User: What surface does this minibinder cover on FlgB, the flagellar basal body rod protein from Pandoraea?

Target: MSSIFETATVQEIASALDRAVLRQQVGAANIANANVGGYIAKQVTFDAHMTAMGVSAQRSSARGALPAGVTVRDRLDNDGLPQPVQLDQEVAELSQNSLNFQALTKALGKQFAMLAVAVADGKR

Starting binder: MDIRKILIRTLQADIALLTAFIDISKDDEKLKPKLPKAKDTYDKVKKLIDDVKSPDGDPRSESILDSIIDNIDASLEVAKDIRKILS

Predicted complex (target, then binder):
């Protein structure tokens, strides 16, 4: 059964789930800190174009292992100023991310259903 | 990566969101009426994590995956309720 874990499709779904997990965790932290004075909303940046550690030149704080090419940064407004948490926007963004979780889980389900039919002489 | 681990991490991310909703709802008069639904959803997701962790279950089964989708949908309902109050 380990062969399913090696398919390119499953690996791409897994990578998308990892990114969605990080977005949800960062957004949940923003929501939990919305009432903390001085708290700056955080956002996830995926890195293809982010190599220069611009937000912090020093050692970043240990927030657990991040996937390669992923950083968590302060959210800035259009003028480049730190943006506080806007709760309604954070909840809306996490709702969209939760729809992404559903779509990815459905995609996994389709992959597994195809395998189950091939193995179990499927009835459908 | 192990499919069981991927699904557990997905559900744990949903738990983080529900925890945040519970935290802001218990201290806000407008959001407090939504607290029971948020707590109920949280409890269901916690139980589902246990089911996905169980070695007796098949994490790739249609039943498990449908339960994950249904519980994420329930979390989306909580989010919609909160968003409506905040707007």
């Amino acid at each position: 059964m380990s062969s399913i874990f090696e398919t390119a499709t499953v690996q791409e779904i897994a990578s998308a789930l990892d990114r969605a997990v990080l977005r949800q965790q960062v957004g949940a932290a923003n929501i939990a800190n919305a009432n903390v004075g001085g708290y700056i909303a955080k956002q996830v940046t995926f890195d293809a174009h982010m190599t220069a550690m611009g937000v912090s030149a020093q050692r970043s704080s240990a927030r657990g292992a991040l996937p390669a090419g992923v950083t968590v940064r302060d959210r800035l407004d259009n003028d480049g100023l730190p943006q506080p948490v806007q709760l309604d926007q954070e909840v809306a963004e996490l709702s969209q991310n939760s729809l992404n979780f559903q779509a990815l889980t459905k995609a996994l389900g389709k992959q597994f259903a195809m395998l189950a039919v091939a193995v179990a002489d499927g009835k459908r | 990566m192990d499919i069981r681990k991927i699904l557990i991490r997905t559900l744990q991310a949903d738990i983080a969101l529900l925890t945040a909703f519970i935290d802001i709802s218990k201290d806000d008069e407008k959001l407090k009426p939504k607290l029971p639904k948020a707590k109920d959803t949280y409890d269901k997701v916690k139980k589902l994590i246990d089911d996905v962790k169980s070695p007796d279950g098949d994490p790739r089964s249609e039943s498990i995956l449908d339960s994950i989708i249904d519980n994420i949908d329930a979390s989306l309902e909580v989010a919609k309720d909160i968003r409506k109050i905040l707007s």

Expert: Its first and third helices lie along a helical face of FlgB, from Ile31 and Leu87 at one end, past Val21 and Phe101, to Phe112 at the other. All structures here are computed models, and the binding outcomes are predictions from them, not measurements.

User: The first mutant changes the binder with M1S and F21L. Met1 grazes target Gln11, and Phe21 rests on target Val91. What's the predicted effect on binding?

Expert: Positive. Ser1 has no lasting contact, while Leu21 keeps Val91. Leucine may fit there more easily than a ring, though either change could be responsible. This becomes the incumbent, the best design so far and the basis for the next mutant.

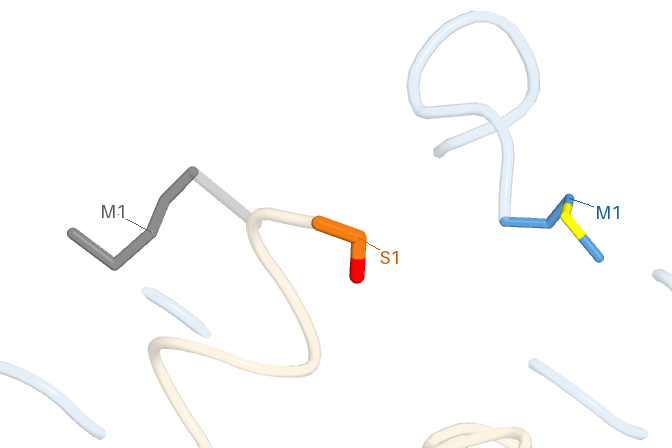
M1S near target Met1, with the old binder laid onto the new pose; the old side chain is gray, the new orange and target residues blue. Here and below, any dashes link polar atoms that lie close in one sampled model; the text follows the consensus of the predictions, so the two can differ.

User: Ala13 sits against target Val21, Gln24 and Phe101, and Arg60 against target Phe112. Should I prioritize A13F with R60H?

Expert: No, predicted binding falls sharply. The mutant has no reliable placement on the target. A ring may overfill alanine's space, but R60H could contribute.

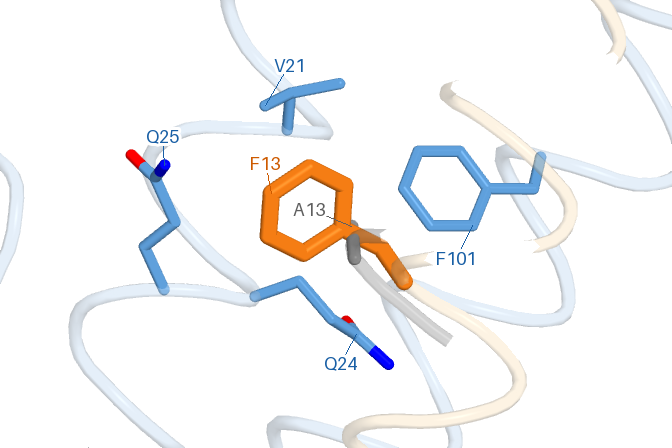
A13F with target Val21, Gln24, Gln25 and Phe101.

User: Lys80 only brushes target Ser95. After K80Q, does binding go down?

Expert: No, it is predicted to go up, and the change is carried forward. Gln80 brushes Ser95 just as lightly, so the contacts don't explain the gain.

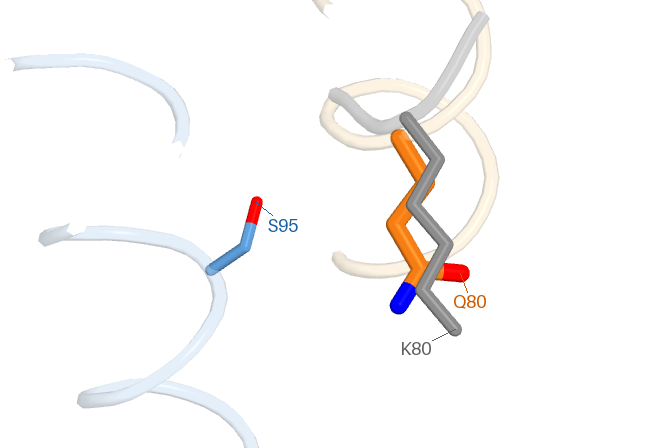
K80Q beside target Ser95.

User: Characterise A13Y with R83V. Ala13 still meets target Val21, Gln24 and Phe101; Arg83 lies on target Val91 and Ala92.

Expert: Very unfavourable in the model. Tyr13 hydrogen-bonds to target Gln25 but leaves Gln24 and Phe101, Val83 loses Ala92, and binder contacts elsewhere loosen. Both mutants with a ring at 13 fare badly, suggesting limited room, though neither isolates it.

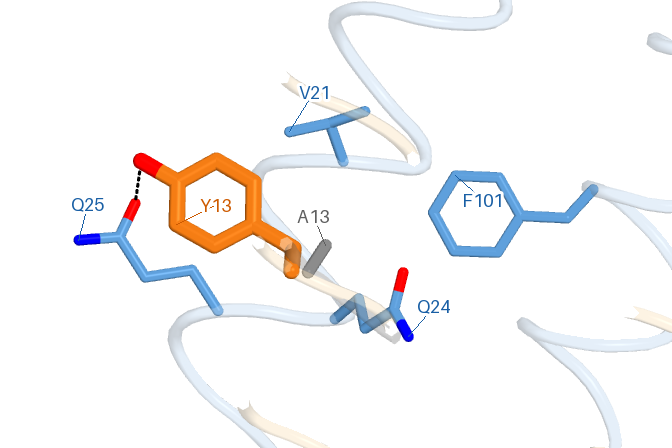
A13Y with target Val21, Gln24, Gln25 and Phe101.

User: Glu62 has no stable target contact, and Leu65 leans on target Thr105 and Phe112. Do E62I and L65I cost us anything?

Expert: Yes, predicted binding drops. Ile65 keeps both partners and adds target Gly109, while Ile62 stays clear of the target. Losing a surface charge at 62 may hurt, but the two effects aren't separated.

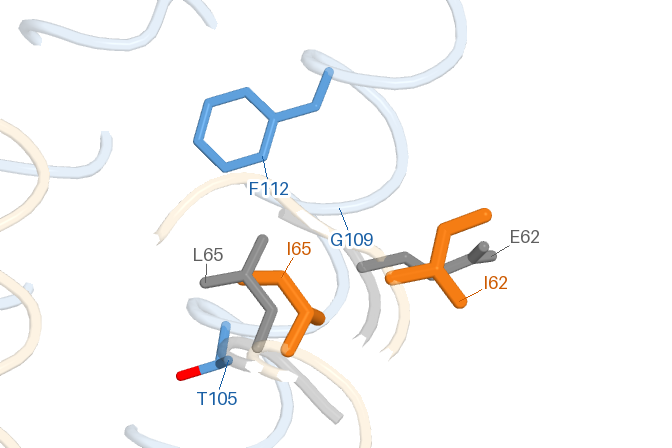
L65I and E62I with target Thr105, Gly109 and Phe112.

User: Ala20 nestles against target Ala28 and Ile31, and Asp23 skims target Ala32. What do A20V and D23E do?

Expert: Negative, and strongly so in the prediction. Val20 keeps its partners, but Glu23 leaves Ala32 and binder Ile24 loses Ile31. Branched valine may wedge the helices apart.

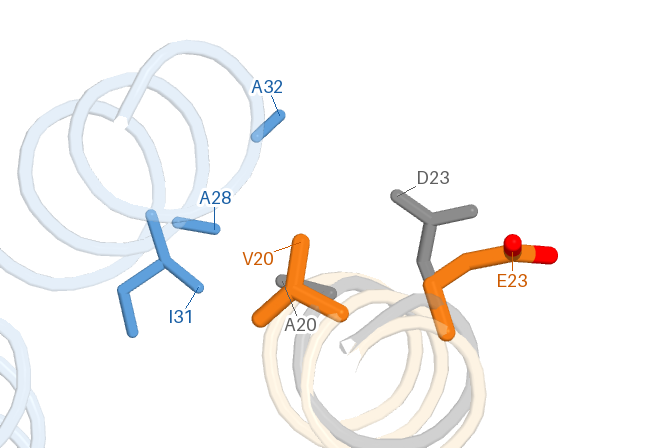
A20V and D23E with target Ala28, Ile31 and Ala32.

User: Leu86 touches target Leu87 and Asp88. Should I prioritize L86Y?

Expert: No, modelled binding falls. Tyr86 retains Leu87 but loses Asp88. The rigid ring probably fits this end of the interface less well than leucine.

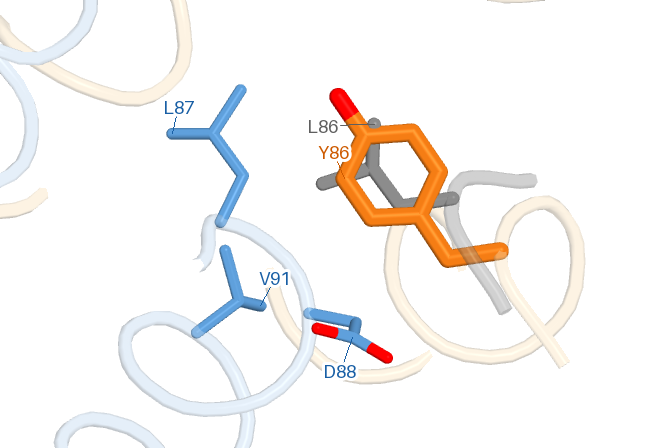
L86Y with target Leu87, Asp88 and Val91.

User: Asp14 makes no consistent target contact. Does binding go down after D14H?

Expert: No, it is predicted to stay about level. His14 hydrogen-bonds to target Ser98 and meets Phe101, while binder Leu65 loses target Thr105. Gains and losses may cancel, and the incumbent stays.

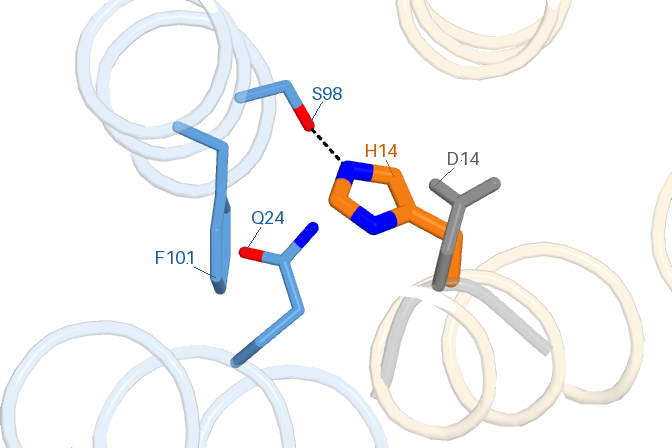
D14H with target Gln24, Ser98 and Phe101.

User: Ile3 and Arg60 both press on target Phe112. How would you characterise I3V with R60K?

Expert: Unfavourable: computed binding suffers. Both replacements still reach Phe112, though binder Arg83 loses target Val91. Valine is shorter and lysine lacks arginine's flat guanidinium group, so either may cover the ring less well.

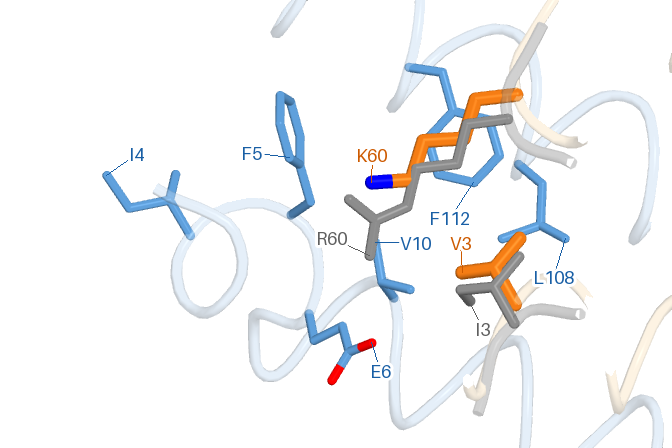
I3V and R60K with target Ile4, Phe5, Glu6, Val10, Leu108 and Phe112.

User: Leu7 grazes target Leu108, and Ala79 grazes target Val91 and Ser95. Is there a cost to L7I with A79Y?

Expert: Yes, a large predicted loss, with no dependable binding arrangement. Tyrosine may be too bulky for the gap at 79, although L7I could also matter.

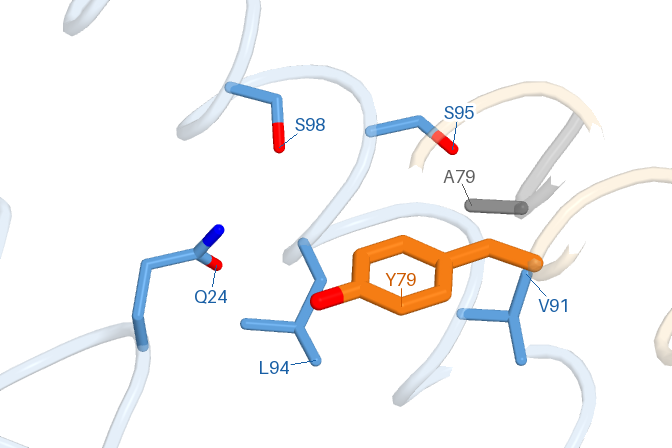
A79Y with target Gln24, Val91, Leu94, Ser95 and Ser98.

User: What about A20S with R83H? Ala20 contacts target Ala28 and Ile31, and Arg83 target Val91 and Ala92.

Expert: Neutral, by prediction, so neither is kept. Ser20 holds Ile31 but not Ala28, and His83 trades Val91 for target Asp88. Binder Leu86 picks up Val91, perhaps compensating, and serine may simply be small enough to fit.

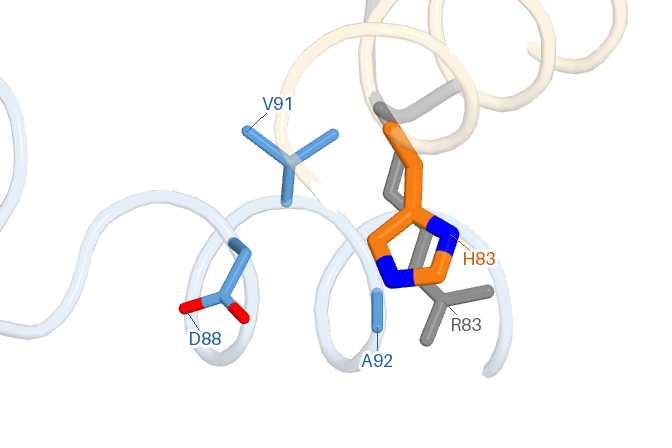
R83H with target Asp88, Val91 and Ala92.

User: Should I prioritize L65Y, replacing the leucine on target Thr105 and Phe112?

Expert: No particular reason; expected binding is about unchanged. Tyr65 also reaches target Leu108 and Gly109, but binder Ile6, Ile24 and Ile69 give up contacts. There seems to be room for a ring, without net benefit.

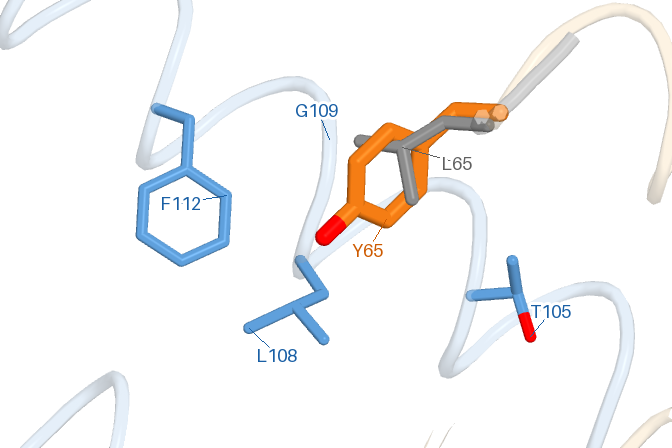
L65Y with target Thr105, Leu108, Gly109 and Phe112.

User: With A20L alone, replacing the alanine against target Ala28 and Ile31, does binding go down?

Expert: Yes, steeply in the model. Leu20 adds target Ala32, but binder Leu21 loses Val91, Ile24 loses Ile31, and Ile69 loses its backbone hydrogen bond to Gln102. Bulk here probably props the interface open, consistent with the valine and serine mutants.

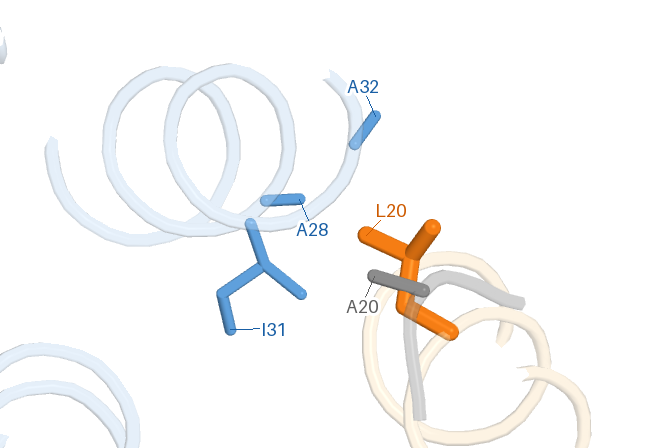
A20L with target Ala28, Ile31 and Ala32.

User: Characterise A16T with I69L. Ala16 skims target Ala28; Ile69 lies on target Thr105 and Lys106 and has that bond to Gln102.

Expert: Strongly unfavourable for predicted binding. Thr16 only brushes target Gln24, Gln25 and Ala28. Leu69 touches the same residues as isoleucine, but the hydrogen bond disappears. Either change might nudge the helices out of position.

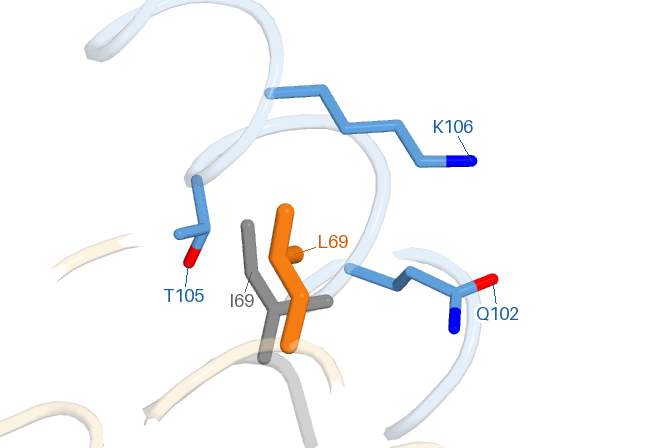
I69L with target Gln102, Thr105 and Lys106.

User: Do A16R and A79Y cost anything? The alanines lightly contact the target, Ala16 at Ala28 and Ala79 at Val91 and Ser95.

Expert: Yes, predicted binding falls heavily, and the complex is too uncertain to read contacts from. Both mutants containing Tyr79 behave this way, as do neither of the alanine's other neighbours tried so far, positions 80 and 83. Crowding at 79 is plausible, but arginine could also crowd position 16.

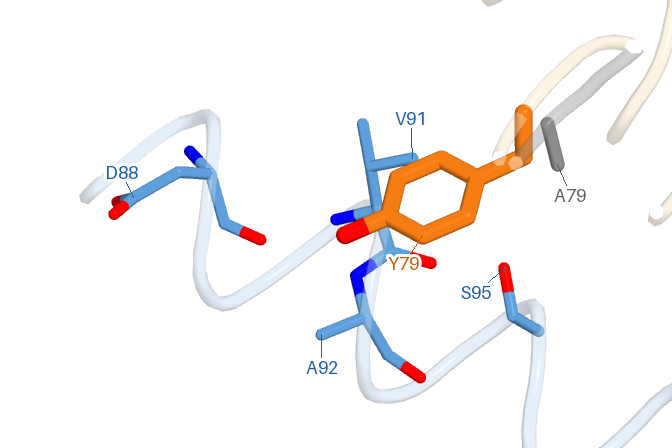
A79Y laid onto the earlier design's pose, with target Asp88, Val91, Ala92 and Ser95.

User: Asp23 skims target Ala32, and Leu65 rests on target Thr105 and Phe112. What's the effect of D23K with L65I?

Expert: Positive in the prediction, making this the incumbent. Lys23 lies against Ala32 and hydrogen-bonds to its backbone, and binder Ala20 now reaches Ala32 too. Ile65 exchanges Thr105 for target Gly109 and keeps Phe112. Lysine can donate a hydrogen bond to a carbonyl, unlike charged aspartate or glutamate. That may explain the gain, especially as L65I also appears in a poorer mutant, but neither change is tested alone.

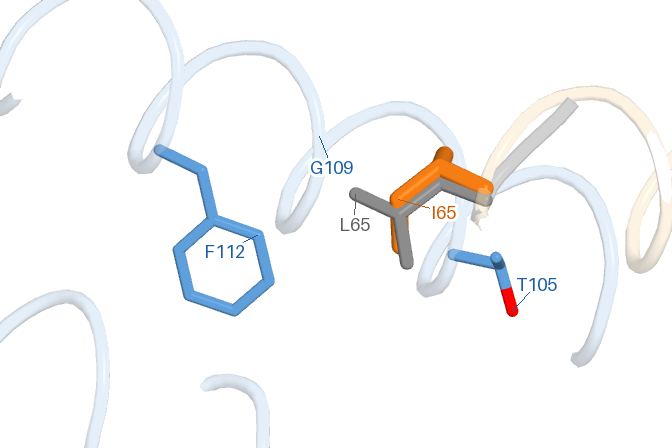
L65I with target Thr105, Gly109 and Phe112.

User: Thr10 sits on target Phe101, and Asp27 has no regular target contact. Should I prioritize T10I with D27E?

Expert: No, predicted binding falls. Ile10 adds target Leu17 and Glu27 hydrogen-bonds to target Asn35, but binder Ile6 loses Leu17 and Asp18. The larger Ile10 may displace its neighbour, though D27E could share the blame.

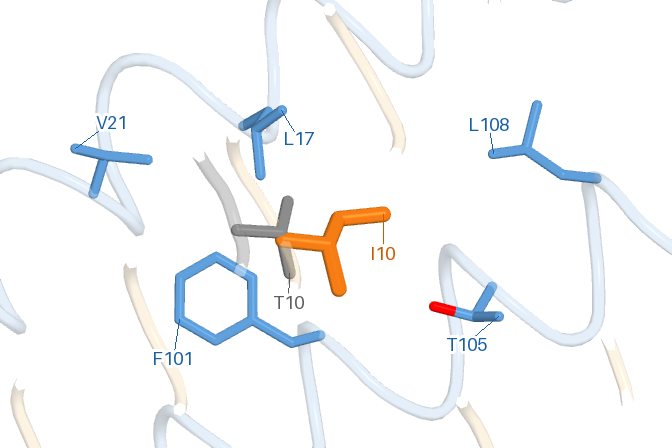
T10I with target Leu17, Val21, Phe101, Thr105 and Leu108.

User: Which design is best overall?

Expert: The one carrying M1S, F21L, D23K, L65I and K80Q. Its predicted binding is far better than the start's, with a confidently modelled interface.

Final binder: SDIRKILIRTLQADIALLTALIKISKDDEKLKPKLPKAKDTYDKVKKLIDDVKSPDGDPRSESIIDSIIDNIDASLEVAQDIRKILS

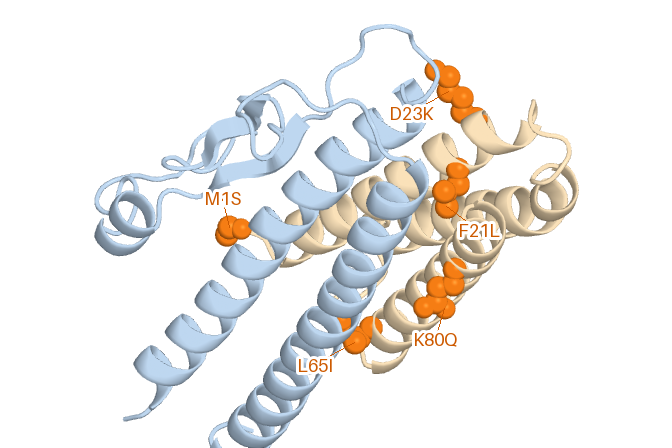
The final complex, with the target pale blue, the binder pale orange and side chains that differ from the start as orange spheres.

User: What does this target want from a binder?

Expert: The predictions favor close-fitting, mostly aliphatic side chains. Binder Ile3, Arg60 and Ile65 surround target Phe112. Binder Ile6, Thr10, Leu17, Ile68, Ile69, Ile72 and Leu76 cover the middle, while Leu21, Ile24, Arg83 and Leu86 cover the target's Ile31, Leu87 and Val91 patch.

Polar links complete the modelled interface: binder Arg9 forms a salt bridge with target Asp18, Lys23 bonds to the target's Ala32 backbone, and Asp73 and the Ile69 backbone bond to target Gln102.

The predictions favor a small residue at binder position 20 and, on evidence from paired changes only, alanine at 13, 16 and 79. They argue against bulk at those sites, tyrosine at 86, and new contacts gained at the expense of existing packing.